Side-chain changes in a minibinder for the Sp110 HSR domain

The target is the HSR domain of the human nuclear body protein Sp110: MFTMTRAMEEALFQHFMHQKLGIAYAIHKPFPFFEGLLDNSIITKRMYMESLEACRNLIPVSRVVHNILTQLERTFNLSLLVTLFSQINLREYPNLVTIYRSFKRVGA

The starting binder has 75 residues: MSAIERAILNTLRMLPQQRYATVYFRRVIRELRARGGGGAARKIARAKEHVEYYIRSYRDDQKKLARLRALLAAQ

The two are predicted to dock like this:
Amino acid sequence: MFTMTRAMEEALFQHFMHQKLGIAYAIHKPFPFFEGLLDNSIITKRMYMESLEACRNLIPVSRVVHNILTQLERTFNLSLLVTLFSQINLREYPNLVTIYRSFKRVGA
Amino acid sequence: MSAIERAILNTLRMLPQQRYATVYFRRVIRELRARGGGGAARKIARAKEHVEYYIRSYRDDQKKLARLRALLAAQ
Repeated sequence: MFTMTRAMEEALFQHFMHQKLGIAYAIHKPFPFFEGLLDNSIITKRMYMESLEACRNLIPVSRVVHNILTQLERTFNLSLLVTLFSQINLREYPNLVTIYRSFKRVGA
Repeated sequence: MSAIERAILNTLRMLPQQRYATVYFRRVIRELRARGGGGAARKIARAKEHVEYYIRSYRDDQKKLARLRALLAAQ
């Protein structure tokens, strides 16, 4: 049980690393991505405010998202994936749906 | 495209998203007030913070848009 769970976590982490750029491009607008991360304690309020300000000051949203996802590698866990693929995110970011299915395949 | 024009286009893209976010979080507050339950006060406080952010951001960006258009017209 524990060994299988650890192997699954590693497989999901490796897939996240592989899909990171694609995820960033799927997040084409800041709302509701950053609020989901903040409200689920995945990022700090400082990271949240800095990210929103960057988007308002002409930094491409995908670049801001990619930077946040890179920072989150060190604290990667299942909660990040659950938050990322929440129902509201899948609704607001249709290009995440294919990526989400690929994570489900890895986790199956 | 000039820097001013790029800033105008970015501001125009942000405004409807900020309005939609405001509407969304106001609805969350209404639903939490009607339902109640454990942790509702904390969740309402967080949703209010998001409402306040997007109301302020919308107003600030409307002012920025007007300033940018004036700068463009002066060219």

The site combines target loop residues, including K29, P30, F31 and L58, with helical ones, including E35, D39, M49, R56 and E92. The binder's first helix meets the loops and target E92, while its second lies along target E35, D39, M49 and R56. Every structure and binding outcome described here is computed, not measured.

Each round alters the parent, the best design so far, and its changes carry forward only if it yields a new parent. Residues belong to the binder unless marked as the target's.

Round 1. What follows from A7→V, Y24→E and D61→Q?

Result: Predicted binding is far weaker. In the parent, A7 grazes target L58, Y24 rests against target F31 and I88, and D61 forms a salt bridge with target R56. The variant cannot be placed reliably. Putting a charge against a hydrophobic patch and removing an ion pair are both plausible causes, but their effects cannot be separated.

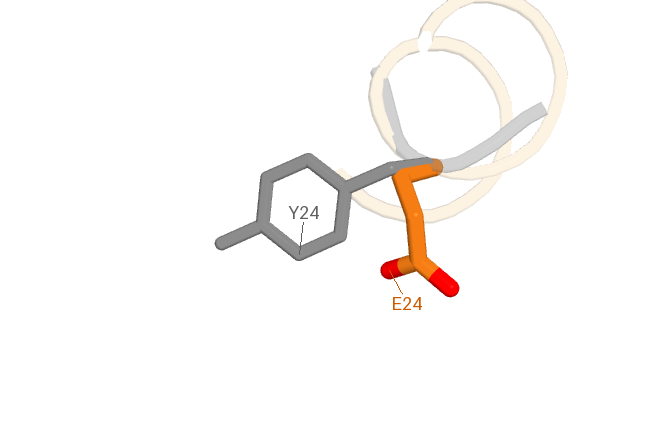
Y24→E, with the old side chain gray and the new one orange; target residues, blue in other close-ups, are too distant to be drawn. These views use one predicted model apiece and draw its polar contacts as dashes; some don't hold up in repeat predictions, and the text doesn't count them.

Round 2. What does A21→V do in the first helix?

Result: Computed binding goes down. Valine touches target F31 just as alanine does, but on the second helix R46 rearranges its contacts and K64 loses a hydrogen bond to the backbone of target R56. The branched side chain may be too bulky here, nudging the whole binder.

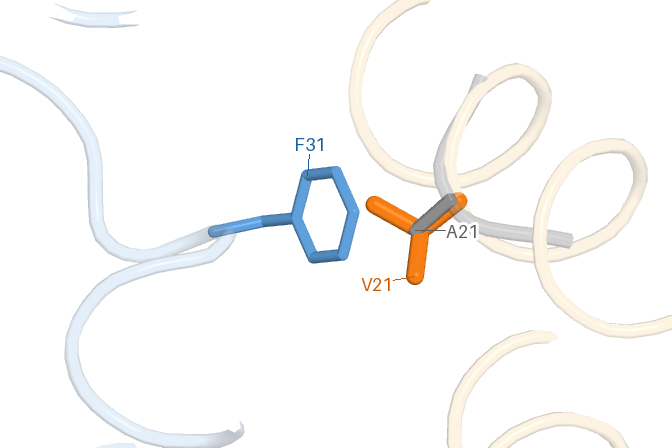
A21→V beside target F31.

Round 3. How does the design respond to Q17→N, one turn away?

Result: Predicted binding is stronger, and this becomes the parent. Q17 leans on target K29, whereas the shorter asparagine sits against target P30 and F31 and hydrogen-bonds to the latter's backbone. N10 and M14 also gain contacts around target C55. The shorter reach probably positions the amide well for the loop backbone.

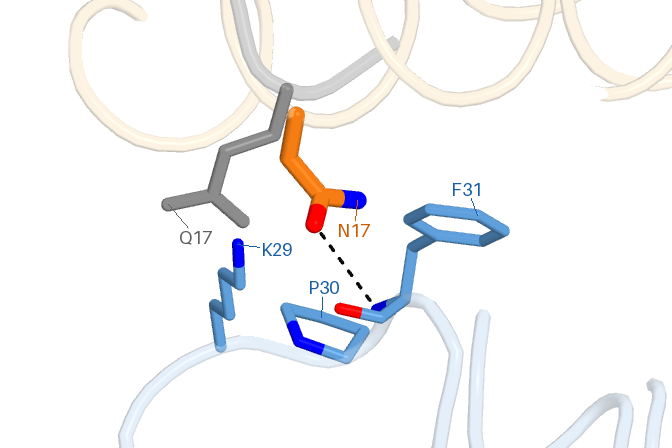
Q17→N with target K29, P30 and F31.

Round 4. What is the effect of N17→M, R46→E and D61→N?

Result: There is a large predicted loss, with no dependable binding arrangement. Methionine cannot make N17's side-chain hydrogen bond, glutamate puts a negative charge where R46 pairs with target D39, and asparagine removes the charge that D61 offers target R56. Any of these could contribute.

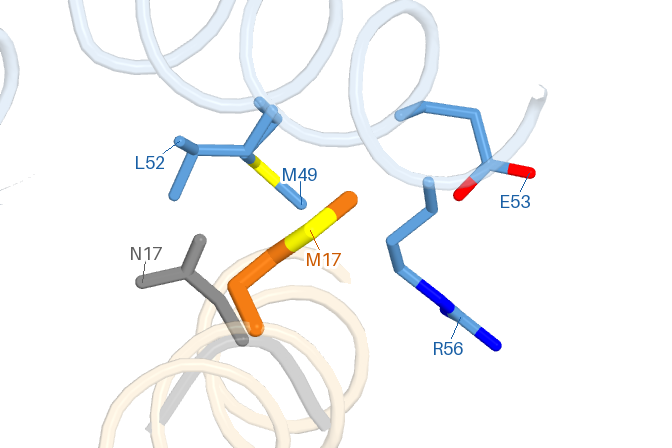
N17→M, superimposed, with target M49, L52, E53 and R56.

Round 5. How do A21→L and R46→M fare together?

Result: The modelled interface deteriorates sharply, leaving the binder's position uncertain. Leucine may crowd target F31, as suspected for valine, while methionine cannot keep the salt bridge from R46 to target D39. Neither change is tested alone.

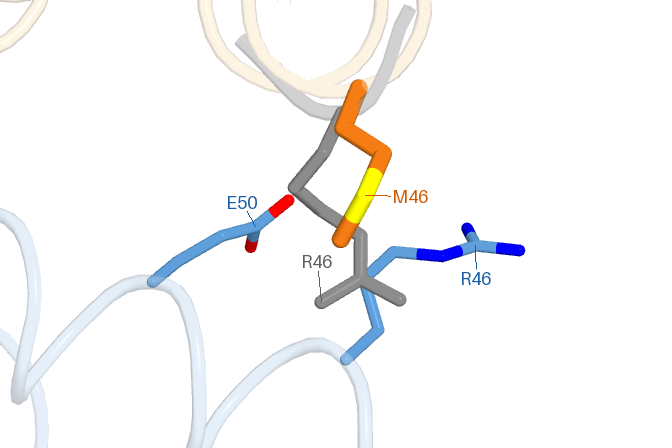
Binder R46→M, superimposed, with the target's own R46 and E50.

Round 6. What happens with D60→E in the second helix?

Result: A slight predicted gain makes this the new parent. D60 only brushes target R56, but glutamate, one methylene longer, forms a salt bridge with it. Since the charge is the same, extra reach is the likely explanation.

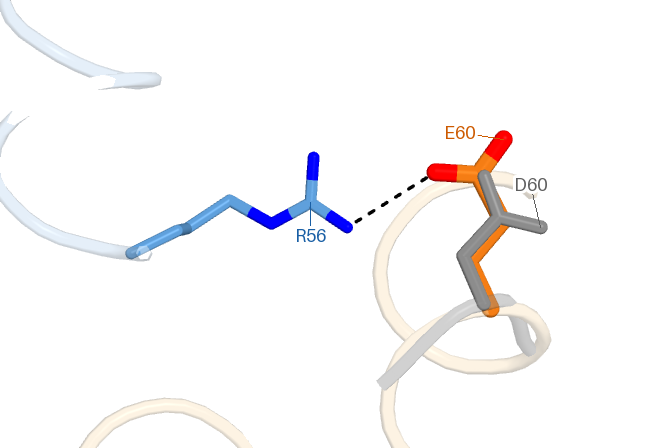
D60→E beside target R56.

Round 7. What comes of Y20→R, E49→Q and Y53→S?

Result: Predicted binding is about the same, so the parent stays. R20 keeps tyrosine's contact with target F31 and turns a hydrogen bond to target E92 into a salt bridge, though it lies near the positive target K29. S53 gives up the packing against target M49 and L52, and Q49 loses a faint contact with target K45. Gains and losses may cancel.

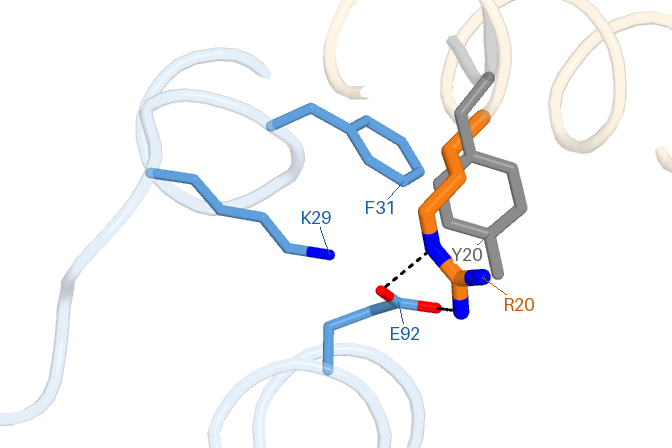
Y20→R with target K29, F31 and E92.

Round 8. How does Q18→L affect the design?

Result: Computed binding drops steeply, and no trustworthy placement emerges. Q18, on the first helix, makes only glancing contact with target R56 in the parent, so the contacts do not explain an effect this large.

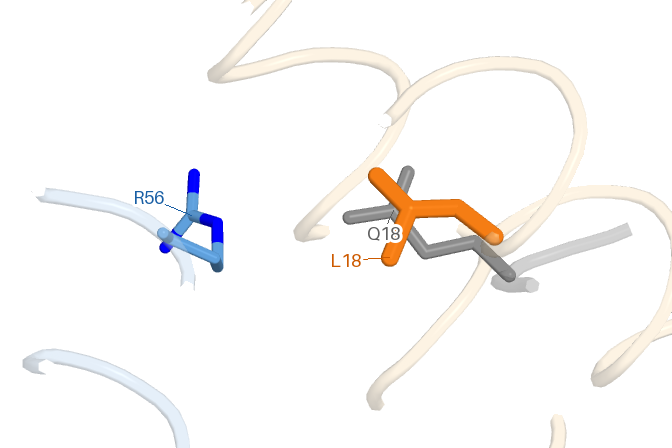
Q18→L with target R56.

Round 9. What do N10→Y and R46→H bring?

Result: The predicted effect is neutral, and neither is kept. Like asparagine, Y10 touches target L58 and hydrogen-bonds to the backbone of target C55, but its other backbone bond moves from target R56 to I59. H46 holds target D39 by a hydrogen bond in place of a salt bridge. Both positions seem to accept alternative polar partners.

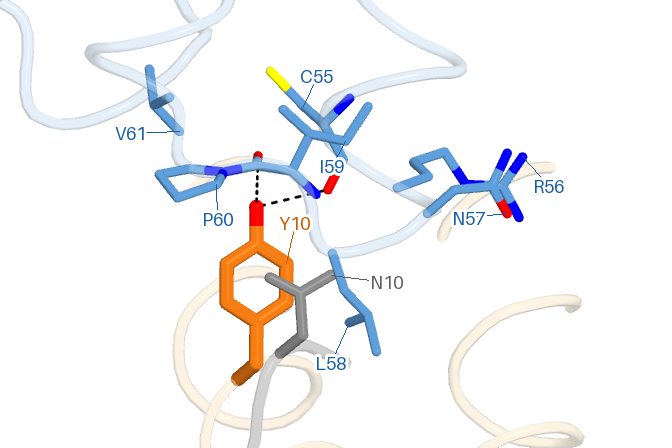
N10→Y along the target stretch from C55 to V61.

Round 10. What is the outcome of N17→F, R27→D and Y54→R?

Result: Predicted binding is much weaker, and the complex is poorly defined. Phenylalanine lacks the amide with which N17 bonds to the target loop, and arginine replaces a ring that rests on and hydrogen-bonds to target E35. D27 should remove a repulsion from target R91, but better charge matching on paper does not rescue the combination.

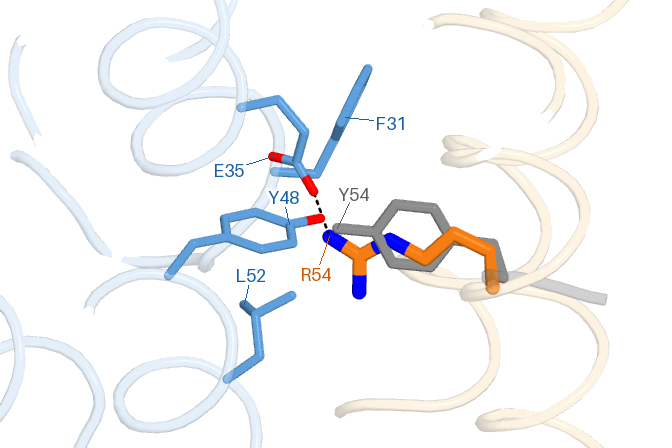
Y54→R with target F31, E35, Y48 and L52.

Round 11. How do H50→R and S57→A play out on the second helix?

Result: The modelled interface improves slightly, and both changes pass into the parent. R50 stays against target E35 and replaces histidine's hydrogen bond to target D39 with a salt bridge, a natural fit for this acidic patch. A57 settles against target R56, which serine only skims, and Y53 gains a hydrogen bond to target E53. Either change could be responsible.

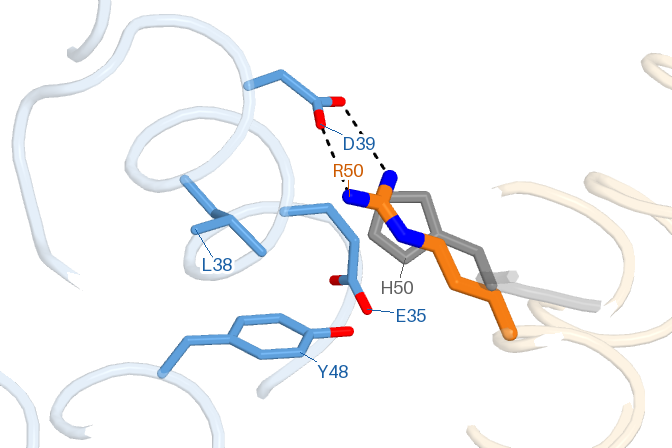
H50→R with target E35, L38, D39 and Y48.

Round 12. What happens when N17→W, Y24→I and R50→M are combined?

Result: The predicted effect is strongly negative, with no credible docking. The changes remove the amide that bonds to the backbone of target F31, the ring lying on target F31 and I88, and a charge paired with target D39. Every bulky hydrophobic replacement for N17 so far accompanies a large loss, though always alongside other changes.

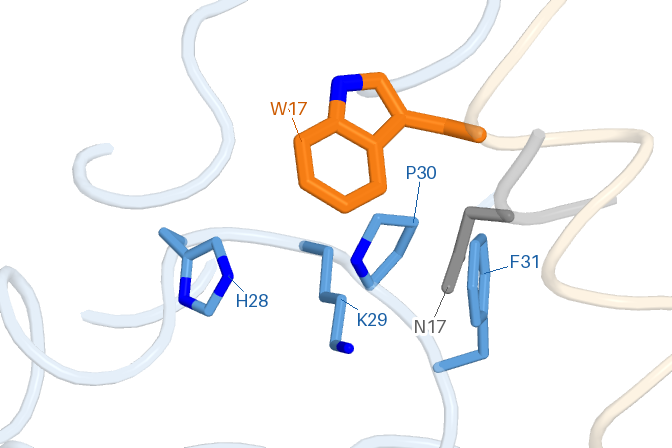
N17→W with target H28, K29, P30 and F31.

Round 13. What does N10→K do by itself?

Result: Computed binding holds about level, and the parent is retained. Lysine still lies against target L58 but loses the hydrogen bond to the backbone of target C55, while E49 gains a salt bridge with target K45. That backbone bond appears dispensable or easily offset.

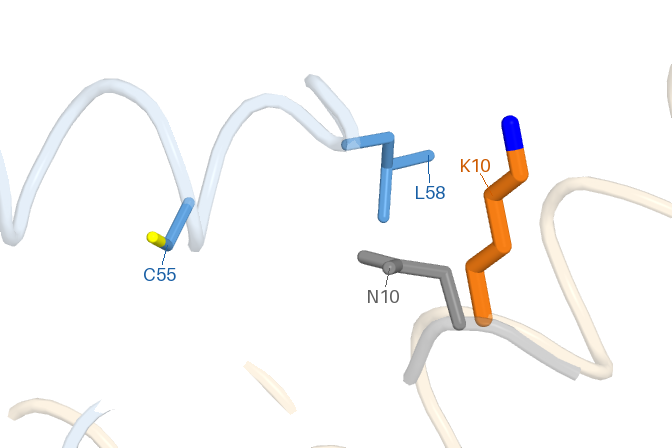
N10→K with target C55 and L58.

Round 14. How does the first helix take N10→H, Y20→R and V23→R?

Result: Computed binding goes up slightly, giving a new parent with all three. H10 preserves asparagine's contacts with target C55 and L58. R20 lies along target F31 and E92 as tyrosine does and forms a salt bridge with the latter, despite the nearby target K29. R23 finds no lasting partner, and elsewhere E49 pairs with target K45. The new ion pairs may help, but no single change can take the credit.

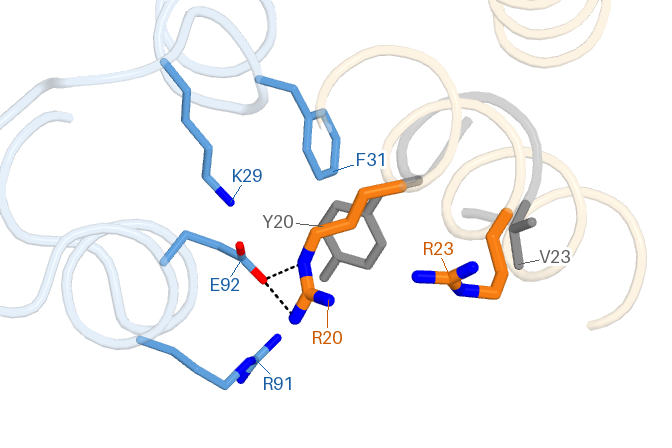
Y20→R and V23→R with target K29, F31, R91 and E92.

Round 15. What follows from H10→F, R50→H and E60→D?

Result: Predicted binding scarcely moves, and the parent stands. F10 trades a backbone hydrogen bond for broader packing across target C55, R56 and L58. H50 swaps the salt bridge for hydrogen bonds to target D39 and Y48. E60 only grazes target R56 in this parent, as does D60, so shortening it probably costs little.

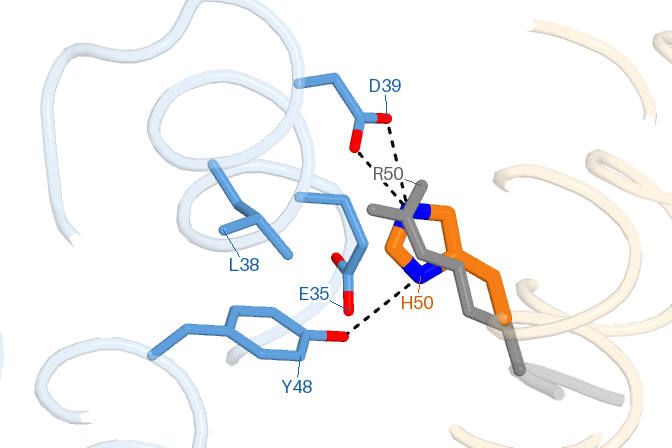
R50→H with target E35, L38, D39 and Y48.

Round 16. What is the effect of A21→M alone?

Result: The predicted loss is large, and the binder has no well-defined position. Alanine sits directly against target F31. Together with the valine and leucine variants, this suggests a space that fits a methyl group and little more, even when the larger side chain is flexible.

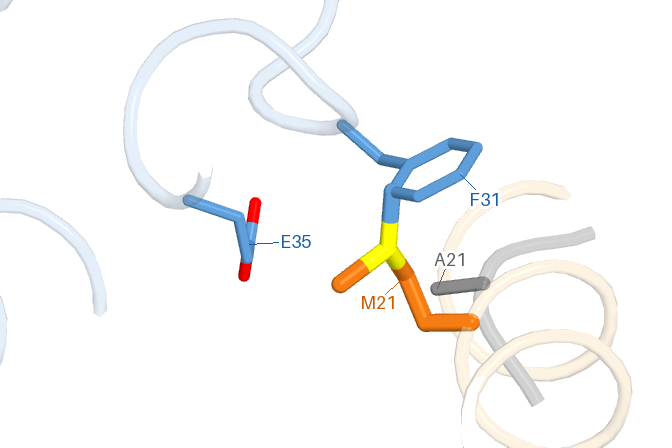
A21→M with target F31 and E35.

Round 17. How do N17→V, Q18→Y and R50→H fare?

Result: Predicted binding is slightly weaker. V17 touches target K29 instead of P30 and loses the bond to the backbone of target F31, a possible cause. H50 again hydrogen-bonds to target D39 and Y48. Y18, like glutamine, hardly reaches target R56, so size alone is unlikely to explain the earlier leucine result.

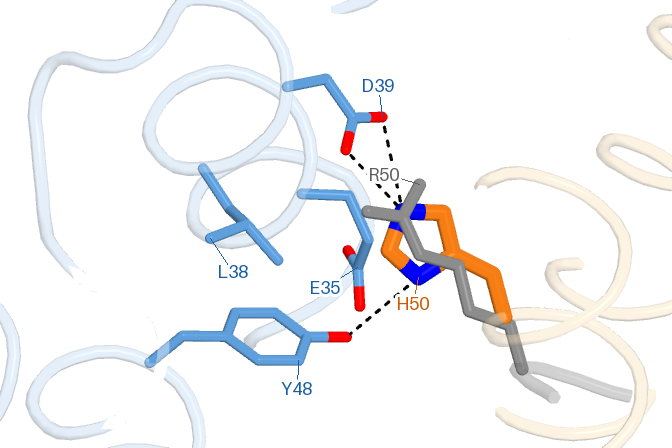
R50→H among target E35, L38, D39 and Y48.

Round 18. What comes of R23→V, Q62→R and A70→R?

Result: The predicted effect is negligible, and none is adopted. These positions have no consistent contact with the target before or after. Restoring valine without evident cost suggests that R23 contributes little to the gain in round 14.

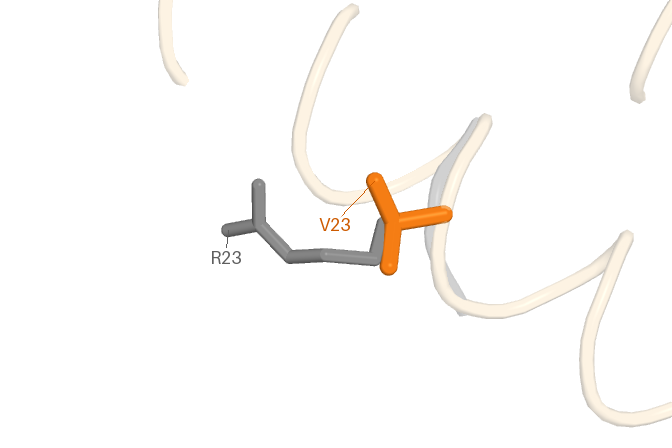
R23→V, with no target residue near enough to be drawn.

Round 19. What does H10→K do?

Result: Computed binding is essentially unchanged, so histidine stays. Lysine again keeps the contact with target L58 and loses the bond to the backbone of target C55, while M14 gains a contact with that cysteine. The position appears tolerant, with every residue tried there reaching target L58.

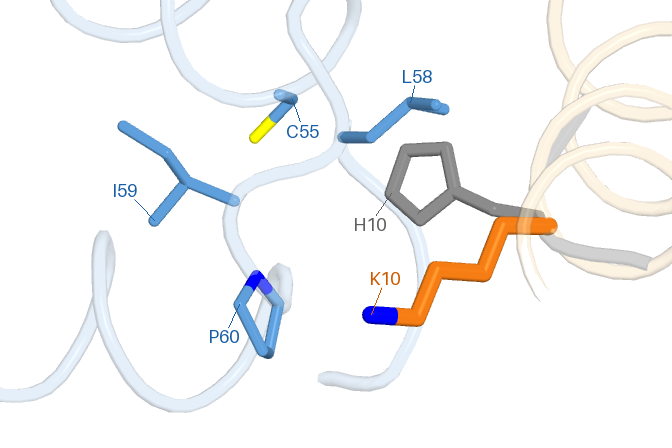
H10→K with target C55, L58, I59 and P60.

The best design is the parent from round 14, carrying N10→H, Q17→N, Y20→R, V23→R, H50→R, S57→A and D60→E. Its interface is modelled with confidence, and its predicted binding is far stronger than that of the starting binder.

Its sequence is: MSAIERAILHTLRMLPNQRRATRYFRRVIRELRARGGGGAARKIARAKERVEYYIRAYREDQKKLARLRALLAAQ

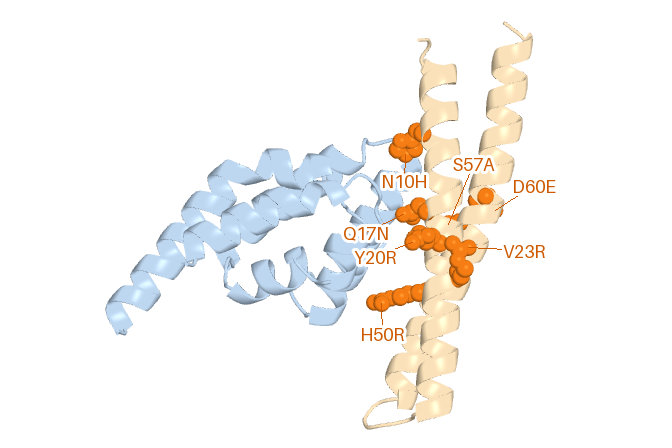
The whole final complex, with the target pale blue, the binder pale orange and side chains that differ from the start as orange spheres.

The predictions favor a first helix fitted closely around target F31. The clearest preferences, each backed by single changes, are asparagine at 17 to bond with the loop backbone and a small alanine at 21. Aromatic Y24 and F25 complete this packing, though neither is tested alone. Position 20 accepts tyrosine or arginine spanning target F31 and E92, and position 10 accepts varied side chains against target L58.

On the second helix, the predictions favor complementary charges: R46 and R50 toward target D39, E49 toward target K45, and acidic residues at 60 and 61 near target R56. Hydrogen-bonding histidine appears to be a workable substitute at 46 or 50. Y54 packs against and bonds to target E35, and A57 fits against target R56, while Y53 on target M49 and L52 seems replaceable.

The models argue against enlarging A21 and against leucine at 18. With less certainty, because the changes come in groups, they also disfavor bulky hydrophobic residues at 17, replacing the rings at 24 and 54, and stripping away the charged partners of target D39 and R56.